The target is lysozyme M1 from Amycolatopsis.

Target sequence: MVLFGLDIAHHQGGNPNLHQARAEGVEFVICKATEGSGFVDPRFDENIARAHKAGLLVGAYHYQRAGISAAAQVDNVRRTVPAGMPVIPDVEGNSGNVALTREIVDRLRAAGYPVPLLYLPRWYWLQIGKPKLAGLPPLWSSRYPDNAQGTIAEEYADVPAHYWDGFGGLGVALLQFSSSGRVAGYAPLDLNAFRGTRQEFAALLGGQSTPTDTDPMEDTNMELTEGEYQSRTAVVPKWAKEFTISRGFMGFQLHHVKWFGPSPETGTADVGTPQGELWIDPARPLVLKVPDGAVTAEVLYTLEGDQHGAVAAFR

Starting minibinder sequence: GILKLKIKNIEALEELTKIVAKVNIEEENFKDMEEDELIQMLKFYIKEELGIESKNVEVEVED

The two are predicted to dock like this:
Amino acid sequence: MVLFGLDIAHHQGGNPNLHQARAEGVEFVICKATEGSGFVDPRFDENIARAHKAGLLVGAYHYQRAGISAAAQVDNVRRTVPAGMPVIPDVEGNSGNVALTREIVDRLRAAGYPVPLLYLPRWYWLQIGKPKLAGLPPLWSSRYPDNAQGTIAEEYADVPAHYWDGFGGLGVALLQFSSSGRVAGYAPLDLNAFRGTRQEFAALLGGQSTPTDTDPMEDTNMELTEGEYQSRTAVVPKWAKEFTISRGFMGFQLHHVKWFGPSPETGTADVGTPQGELWIDPARPLVLKVPDGAVTAEVLYTLEGDQHGAVAAFR
Amino acid sequence: GILKLKIKNIEALEELTKIVAKVNIEEENFKDMEEDELIQMLKFYIKEELGIESKNVEVEVED
Repeated sequence: MVLFGLDIAHHQGGNPNLHQARAEGVEFVICKATEGSGFVDPRFDENIARAHKAGLLVGAYHYQRAGISAAAQVDNVRRTVPAGMPVIPDVEGNSGNVALTREIVDRLRAAGYPVPLLYLPRWYWLQIGKPKLAGLPPLWSSRYPDNAQGTIAEEYADVPAHYWDGFGGLGVALLQFSSSGRVAGYAPLDLNAFRGTRQEFAALLGGQSTPTDTDPMEDTNMELTEGEYQSRTAVVPKWAKEFTISRGFMGFQLHHVKWFGPSPETGTADVGTPQGELWIDPARPLVLKVPDGAVTAEVLYTLEGDQHGAVAAFR
Repeated sequence: GILKLKIKNIEALEELTKIVAKVNIEEENFKDMEEDELIQMLKFYIKEELGIESKNVEVEVED
């Protein structure tokens, strides 16, 4: 249910051994590519090659710098990152504001890069005045229960459930829960969690997975658990015509269903209202048509009561 | 509780002052920041702005 991964840059000096990291439960790695308009991580090419060789899912990140135009920063990415690879803006200290972020995201997408996630820790969102985040990608947030060094399992065990709560109107799809992880005998490492399968994460990253031939008789149910602004990702089966969201016991708030395709253009599907907000209850389940070309769906919701979960499923 | 910073030497204190001068932070923006988030922010700026290991600056909460 939880998929674990790393993010790395030249600071790790060619560490950790990624084949061993995979043996220890790492399934993906996000590698620093660029920063601002002029910095290229000297190990980026090596790191993506090592990740591919180890059979890991791979993405790139760009550290956004205040005071440098979006055009110049995206030009740096274009010179560095292979076309079509997912690129995640890293927005934290010295990154500036989300207006710059929106322009970078738009330019990255126009240049043909999927932008499936936005790295933005809640502390920085608070520092810059709690801006509204609607229209930006799902969040890759970071929060650490402590700073003690430990294995993946040790570091994840104490993560409070509310670290997964969304903010700014977006959900946390990926959580960096430690900056002190030990993997493959190397420490410290940034550790990340995704609440879903490898196939679901590959689809989120912009269609790195192959389309699934999942047997229609197989269970595609995704249980939606309690929490505020919770993000869950589902892979769209080839046979799927409809996506259903229901709760048989009581109601809950659906904030959006967002569809991702293999094309650089991604879209947010309306959830049946002009506002994109919908109350789901036993009398009013939601049935959406699956858009042509959709590979992934993100469900963002707020749900109370842990006795009976809500379910999202394809049919 | 009370947030305490332990400054282990005068060099670390001078570098911390540079962080404060560089960060344009309004008091209202910090009121909703939880302890773990404040520690995370300070460790980030110490590392990024000063290029030093955070072992020279400790952050504690006291009741």

All structures and binding outcomes here are computed, and none has been measured in the laboratory.

What happens when the binder's third helix takes Glu37 to Gln and Met41 to Val? Glu37 forms salt bridges with target Arg122 and Arg143, while Met41 rests against target Trp123.

Prediction: The pair is predicted to diminish binding, so the starting design remains the template, the best so far and the basis for further substitutions. Gln37 touches Arg143 but forms neither bridge, and Val41 still meets Trp123. Lost charge pairing or valine's shorter reach could be responsible.

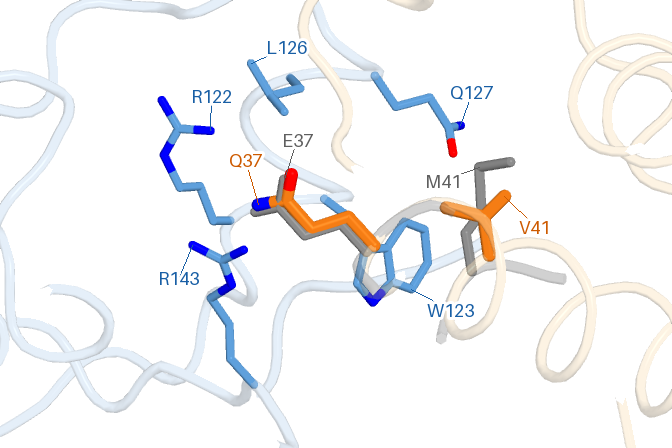
Glu37 to Gln and Met41 to Val, with old side chains gray, new ones orange, and target residues including Arg122, Trp123 and Arg143 blue. Dashes in these pictures mark polar contacts in a single prediction; the text goes by what most predictions agree on, which may be fewer bonds.

How does the binder fare with Ile25 to Arg and Glu49 to Gln? Loop residue Ile25 touches target Gln127, and Glu49 in the third helix hydrogen-bonds to target Asn94.

Prediction: Predicted binding is about the same, and the template stays. Arg25 has no lasting contact and Gln49 only grazes Asn94. Binder Phe30 now meets Gln127, perhaps compensating.

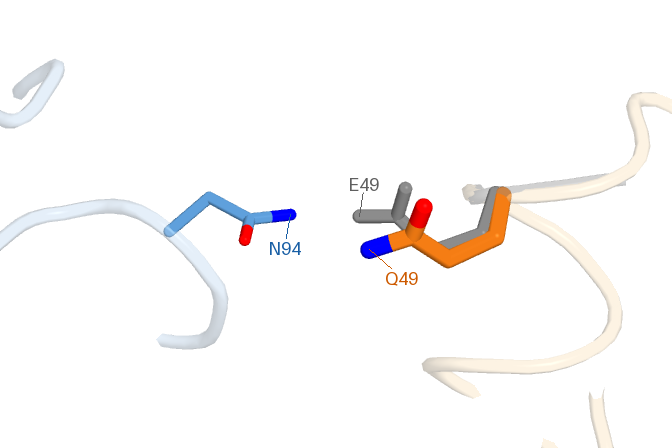
Glu49 to Gln beside target Asn94.

What follows from Gln40 to Asp and Met41 to Asp? Both binder residues lie against target Trp123, and Gln40 also touches target Tyr144 and hydrogen-bonds to target Ser142.

Prediction: This design is a far poorer predicted binder and is dropped. It cannot be placed reliably on the target, so its contacts are unknown. Burying two negative charges against an aromatic surface is plausibly costly.

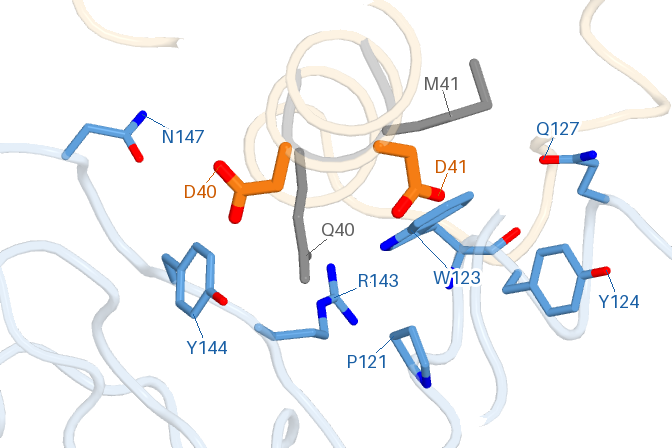
Gln40 to Asp and Met41 to Asp overlaid on the template's pose, near target Trp123 and Tyr144.

What do Asn29 to Glu and Gln40 to Leu do? Asn29, in the binder's second helix, hydrogen-bonds to the backbone of target Gln127, while Gln40 bonds to target Ser142.

Prediction: Little change in binding is expected, and the template stands. Those hydrogen bonds disappear, as does one from binder Asp36 to target Tyr163. Glu29 still touches Gln127, and Leu40 fits against target Trp123 and Tyr144, suggesting that packing matters more than polarity at position 40.

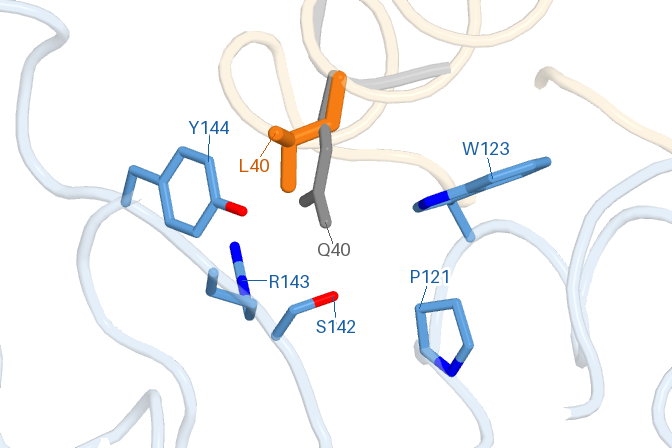
Gln40 to Leu among target Trp123, Ser142 and Tyr144.

What about Glu34 to Asp with Gln40 to Met? Binder loop residue Glu34 pairs with target Arg143, and Gln40 contacts target Trp123, Ser142 and Tyr144.

Prediction: Modelled binding holds roughly level, and neither substitution is kept. Asp34 preserves the salt bridge. Met40 touches all four target residues, which may offset losing its Ser142 hydrogen bonds and binder Asp36's bond to target Tyr163.

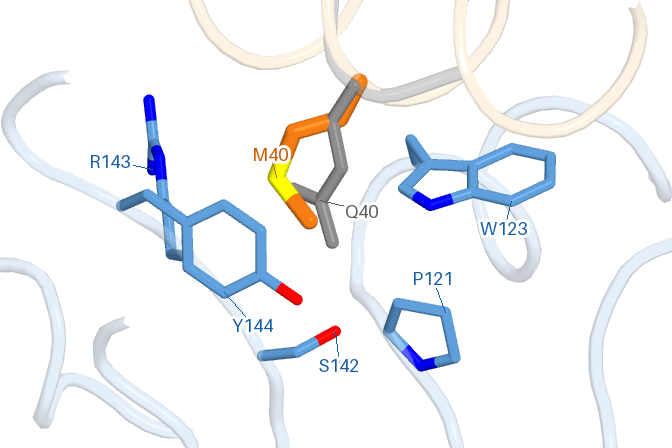
Gln40 to Met with target Trp123, Ser142, Arg143 and Tyr144.

How do Glu37 to Gln and Tyr45 to Arg affect the binder? Glu37 bridges target Arg122 and Arg143. Along the same helix, Tyr45 lies against target Gly93, Trp123 and Gln127, hydrogen-bonding to the last.

Prediction: They are predicted to impair binding and are discarded. Gln37 again forfeits both salt bridges, while Arg45 keeps the hydrogen bond without the ring's packing. Two setbacks involving Gln37 suggest that the charge matters, though neither isolates it.

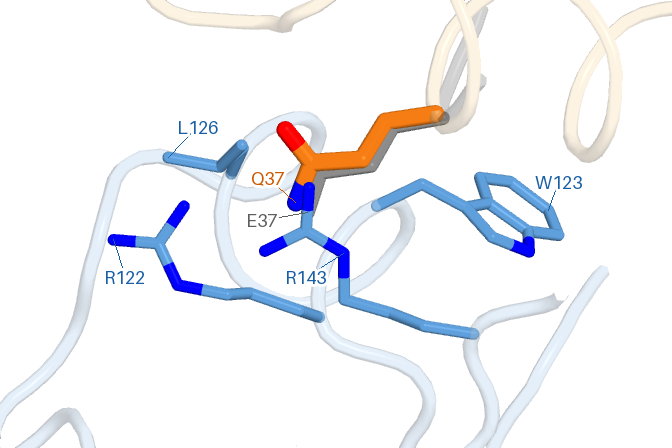
Glu37 to Gln near target Arg122 and Arg143.

What comes of Glu27 to Val and Glu28 to Lys? Neither glutamate, both in the binder's second helix, holds a contact with the target.

Prediction: Together they are predicted to boost binding, and this design becomes the template. Val27 meets target Gln127, while Lys28 touches target Gly129 and forms a backbone-to-backbone hydrogen bond with Gln127. Binder Asn29 shifts its bond to the backbone of target Leu126. A closer fit may explain the gain, but the credit cannot be divided.

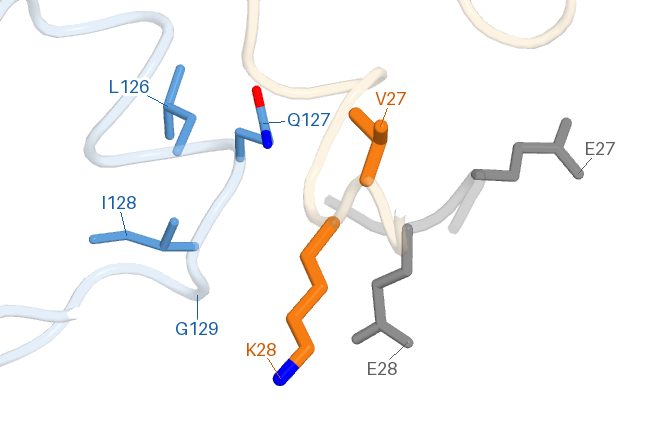
Glu27 to Val and Glu28 to Lys near target Gln127 and Gly129, with the old binder overlaid on the new pose.

What is the effect of Asp32 to Glu and Glu60 to Ile? In the binder's second helix, Asp32 pairs with target Lys130, touches target Leu126 and has a backbone hydrogen bond to target Arg122. Glu60 sits on a strand, without lasting target contact.

Prediction: Computed binding hardly shifts, so the template is unchanged. Glu32 retains the Lys130 bridge and Leu126 contact, consistent with its similar chemistry. Ile60 stays out of the interface.

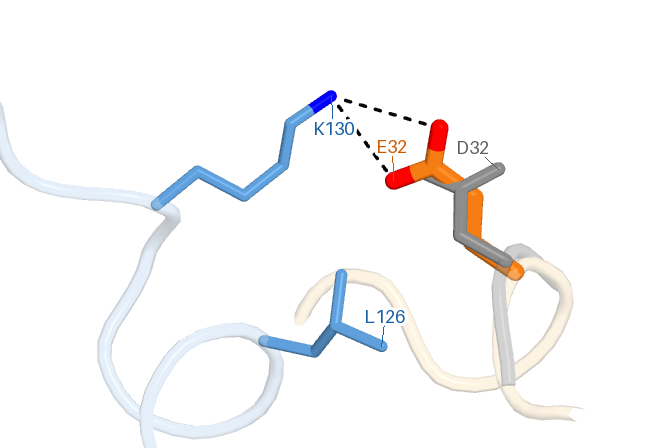
Asp32 to Glu beside target Leu126 and Lys130.

How does the binder respond to Ile10 to Lys and Val27 to Pro? Ile10, in the first helix, has no regular target partner, whereas Val27 touches target Gln127.

Prediction: The result is a better predicted binder and the new template. Neither new residue holds a target contact, but binder Asn29 and Gln40 regain hydrogen bonds to the backbones of target Gln127 and Ser142, while other contacts lapse. Proline might stiffen the local backbone, though the contacts offer no clear explanation.

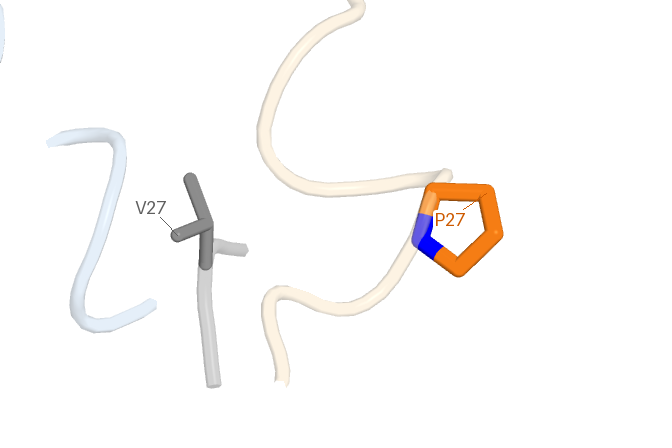
Val27 to Pro, with the old binder overlaid on the new pose and no target residue near enough to show.

What if the binder takes Glu37 to Asp and Gln40 to Ala? Glu37 pairs with target Arg122 and Arg143, and Gln40 reaches target Trp123, Ser142 and Tyr144.

Prediction: These substitutions are predicted to diminish binding and are not kept. Asp37 bridges only Arg122, though it now touches target Trp123 and Leu126. Ala40 retains only Trp123, and binder Glu48 loses a salt bridge to target Arg65. Both new side chains seem too short to span their former partners.

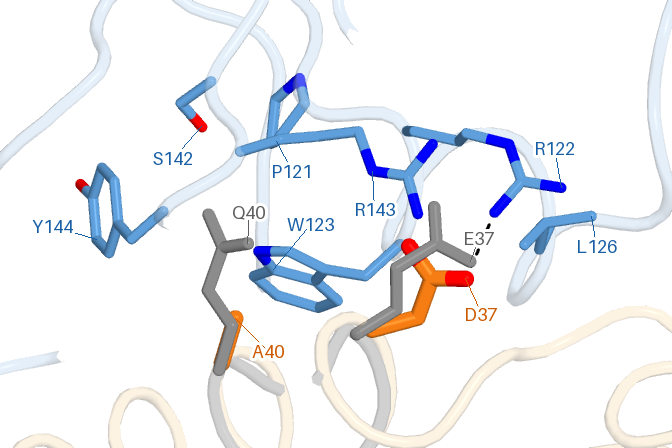
Glu37 to Asp and Gln40 to Ala amid target Arg122, Trp123, Arg143 and Tyr144.

What results from Ile25 to His and Met41 to Gln? Both binder residues touch target Gln127, and Met41 also lies on target Trp123.

Prediction: The combination is predicted to impair binding severely, leaving the template in place. His25 moves to target Asn94, while Gln41 stays on Trp123 and hydrogen-bonds to Gln127. Binder Phe44 loses contact with target Glu92. A polar amide probably suits the tryptophan less well than methionine does, although His25 may share the blame.

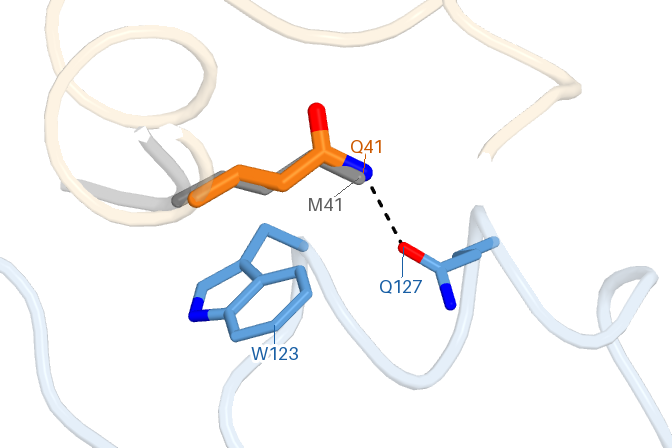
Met41 to Gln next to target Trp123 and Gln127.

Where do Lys43 to Pro and Glu49 to Asn lead? From the binder's third helix, Lys43 only brushes target Asn147, and Glu49 now just skims target Asn94.

Prediction: This is a poorer predicted binder, and it is set aside. Neither replacement maintains a target contact, and binder Gln40 loses its bond to the backbone of target Ser142. Proline lacks a backbone amide hydrogen and likely disturbs the main contact helix.

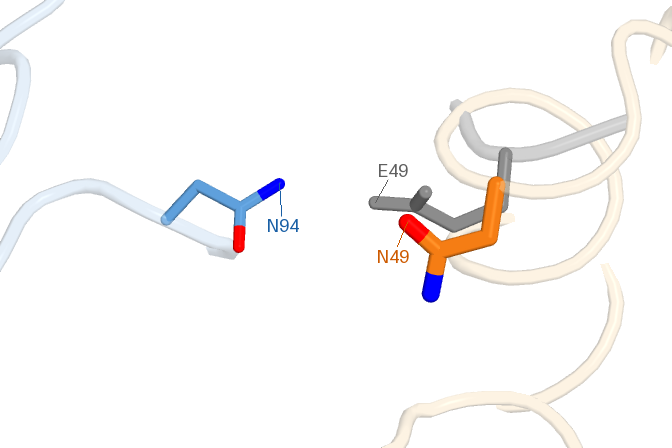
Glu49 to Asn near target Asn94.

How do Asp32 to Glu and Lys55 to Gln play out? Binder Asp32 pairs with target Lys130, and binder loop residue Lys55 rests on target Pro188.

Prediction: The pair is predicted to improve binding and enters the template. Glu32 bridges both Arg122 and Lys130 of the target and touches its Leu126, while Gln55 stays on Pro188. Binder Val23 gains contact with target Gln127. Glutamate's extra reach may help, but it brought no gain earlier alongside Ile60, so the changed template or Gln55 may matter too.

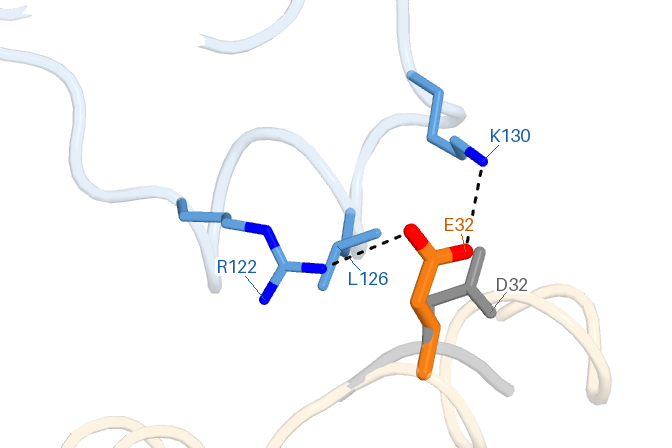
Asp32 to Glu with target Arg122, Leu126 and Lys130.

What do Ile25 to Lys and Ile39 to Val bring? Binder Ile25 sits against target Gln127, and Ile39, in the third helix, lightly touches target Asn147.

Prediction: They are predicted to diminish binding, so the template holds. Val39 still grazes Asn147, but binder Lys25 and Val23 both leave Gln127, and binder Glu32 loses its bridge to target Arg122. Since arginine at position 25 was tolerated earlier, these wider losses may matter more than isoleucine's own contact.

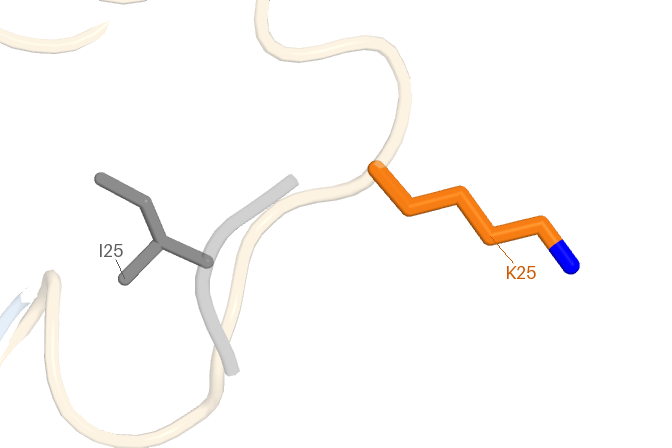
Ile25 to Lys, with the old binder overlaid on the new pose and no target residue close enough to show.

The best design carries Ile10 to Lys, Glu27 to Pro, Glu28 to Lys, Asp32 to Glu and Lys55 to Gln. It is a far better predicted binder than the start, with a confidently modelled interface.

Final sequence: GILKLKIKNKEALEELTKIVAKVNIEPKNFKEMEEDELIQMLKFYIKEELGIESQNVEVEVED

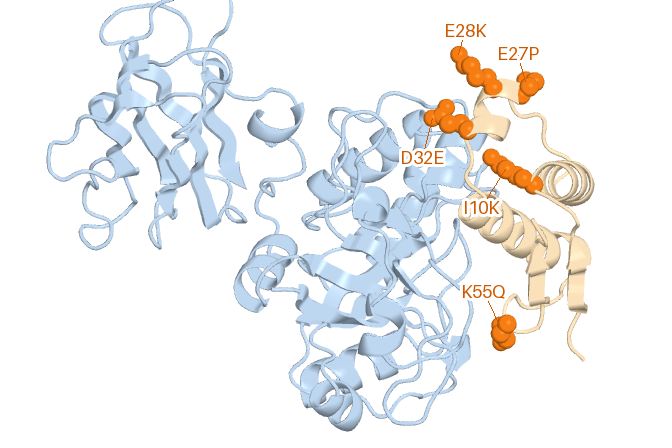
The final complex, with the target pale blue, the binder pale orange and side chains that differ from the start as orange spheres.

For this target, the predictions favor a largely nonpolar center bordered by acids. Binder Met33, Gln40, Met41, Phe44 and Tyr45 surround target Trp123. Position 40 accepts sizeable neutral side chains (glutamine, leucine or methionine), while every design replacing Met41 fares worse. Binder Glu32, Glu34, Asp36 and Glu37 engage the positive patch of target Arg122, Lys130 and Arg143. Glutamate appears preferable at 37, and at 32 in the final setting, whereas either acid serves at 34.

At the edge, the favored design places binder Val23 and Ile25 on target Gln127, bonds Asn29 to the backbone of target Leu126, and keeps Pro27 and Lys28 nearby. The predictions argue against aspartates at 40 and 41, shortening 37 and 40 together, and proline within the third helix. Because the substitutions come in pairs, each single-position preference remains an inference.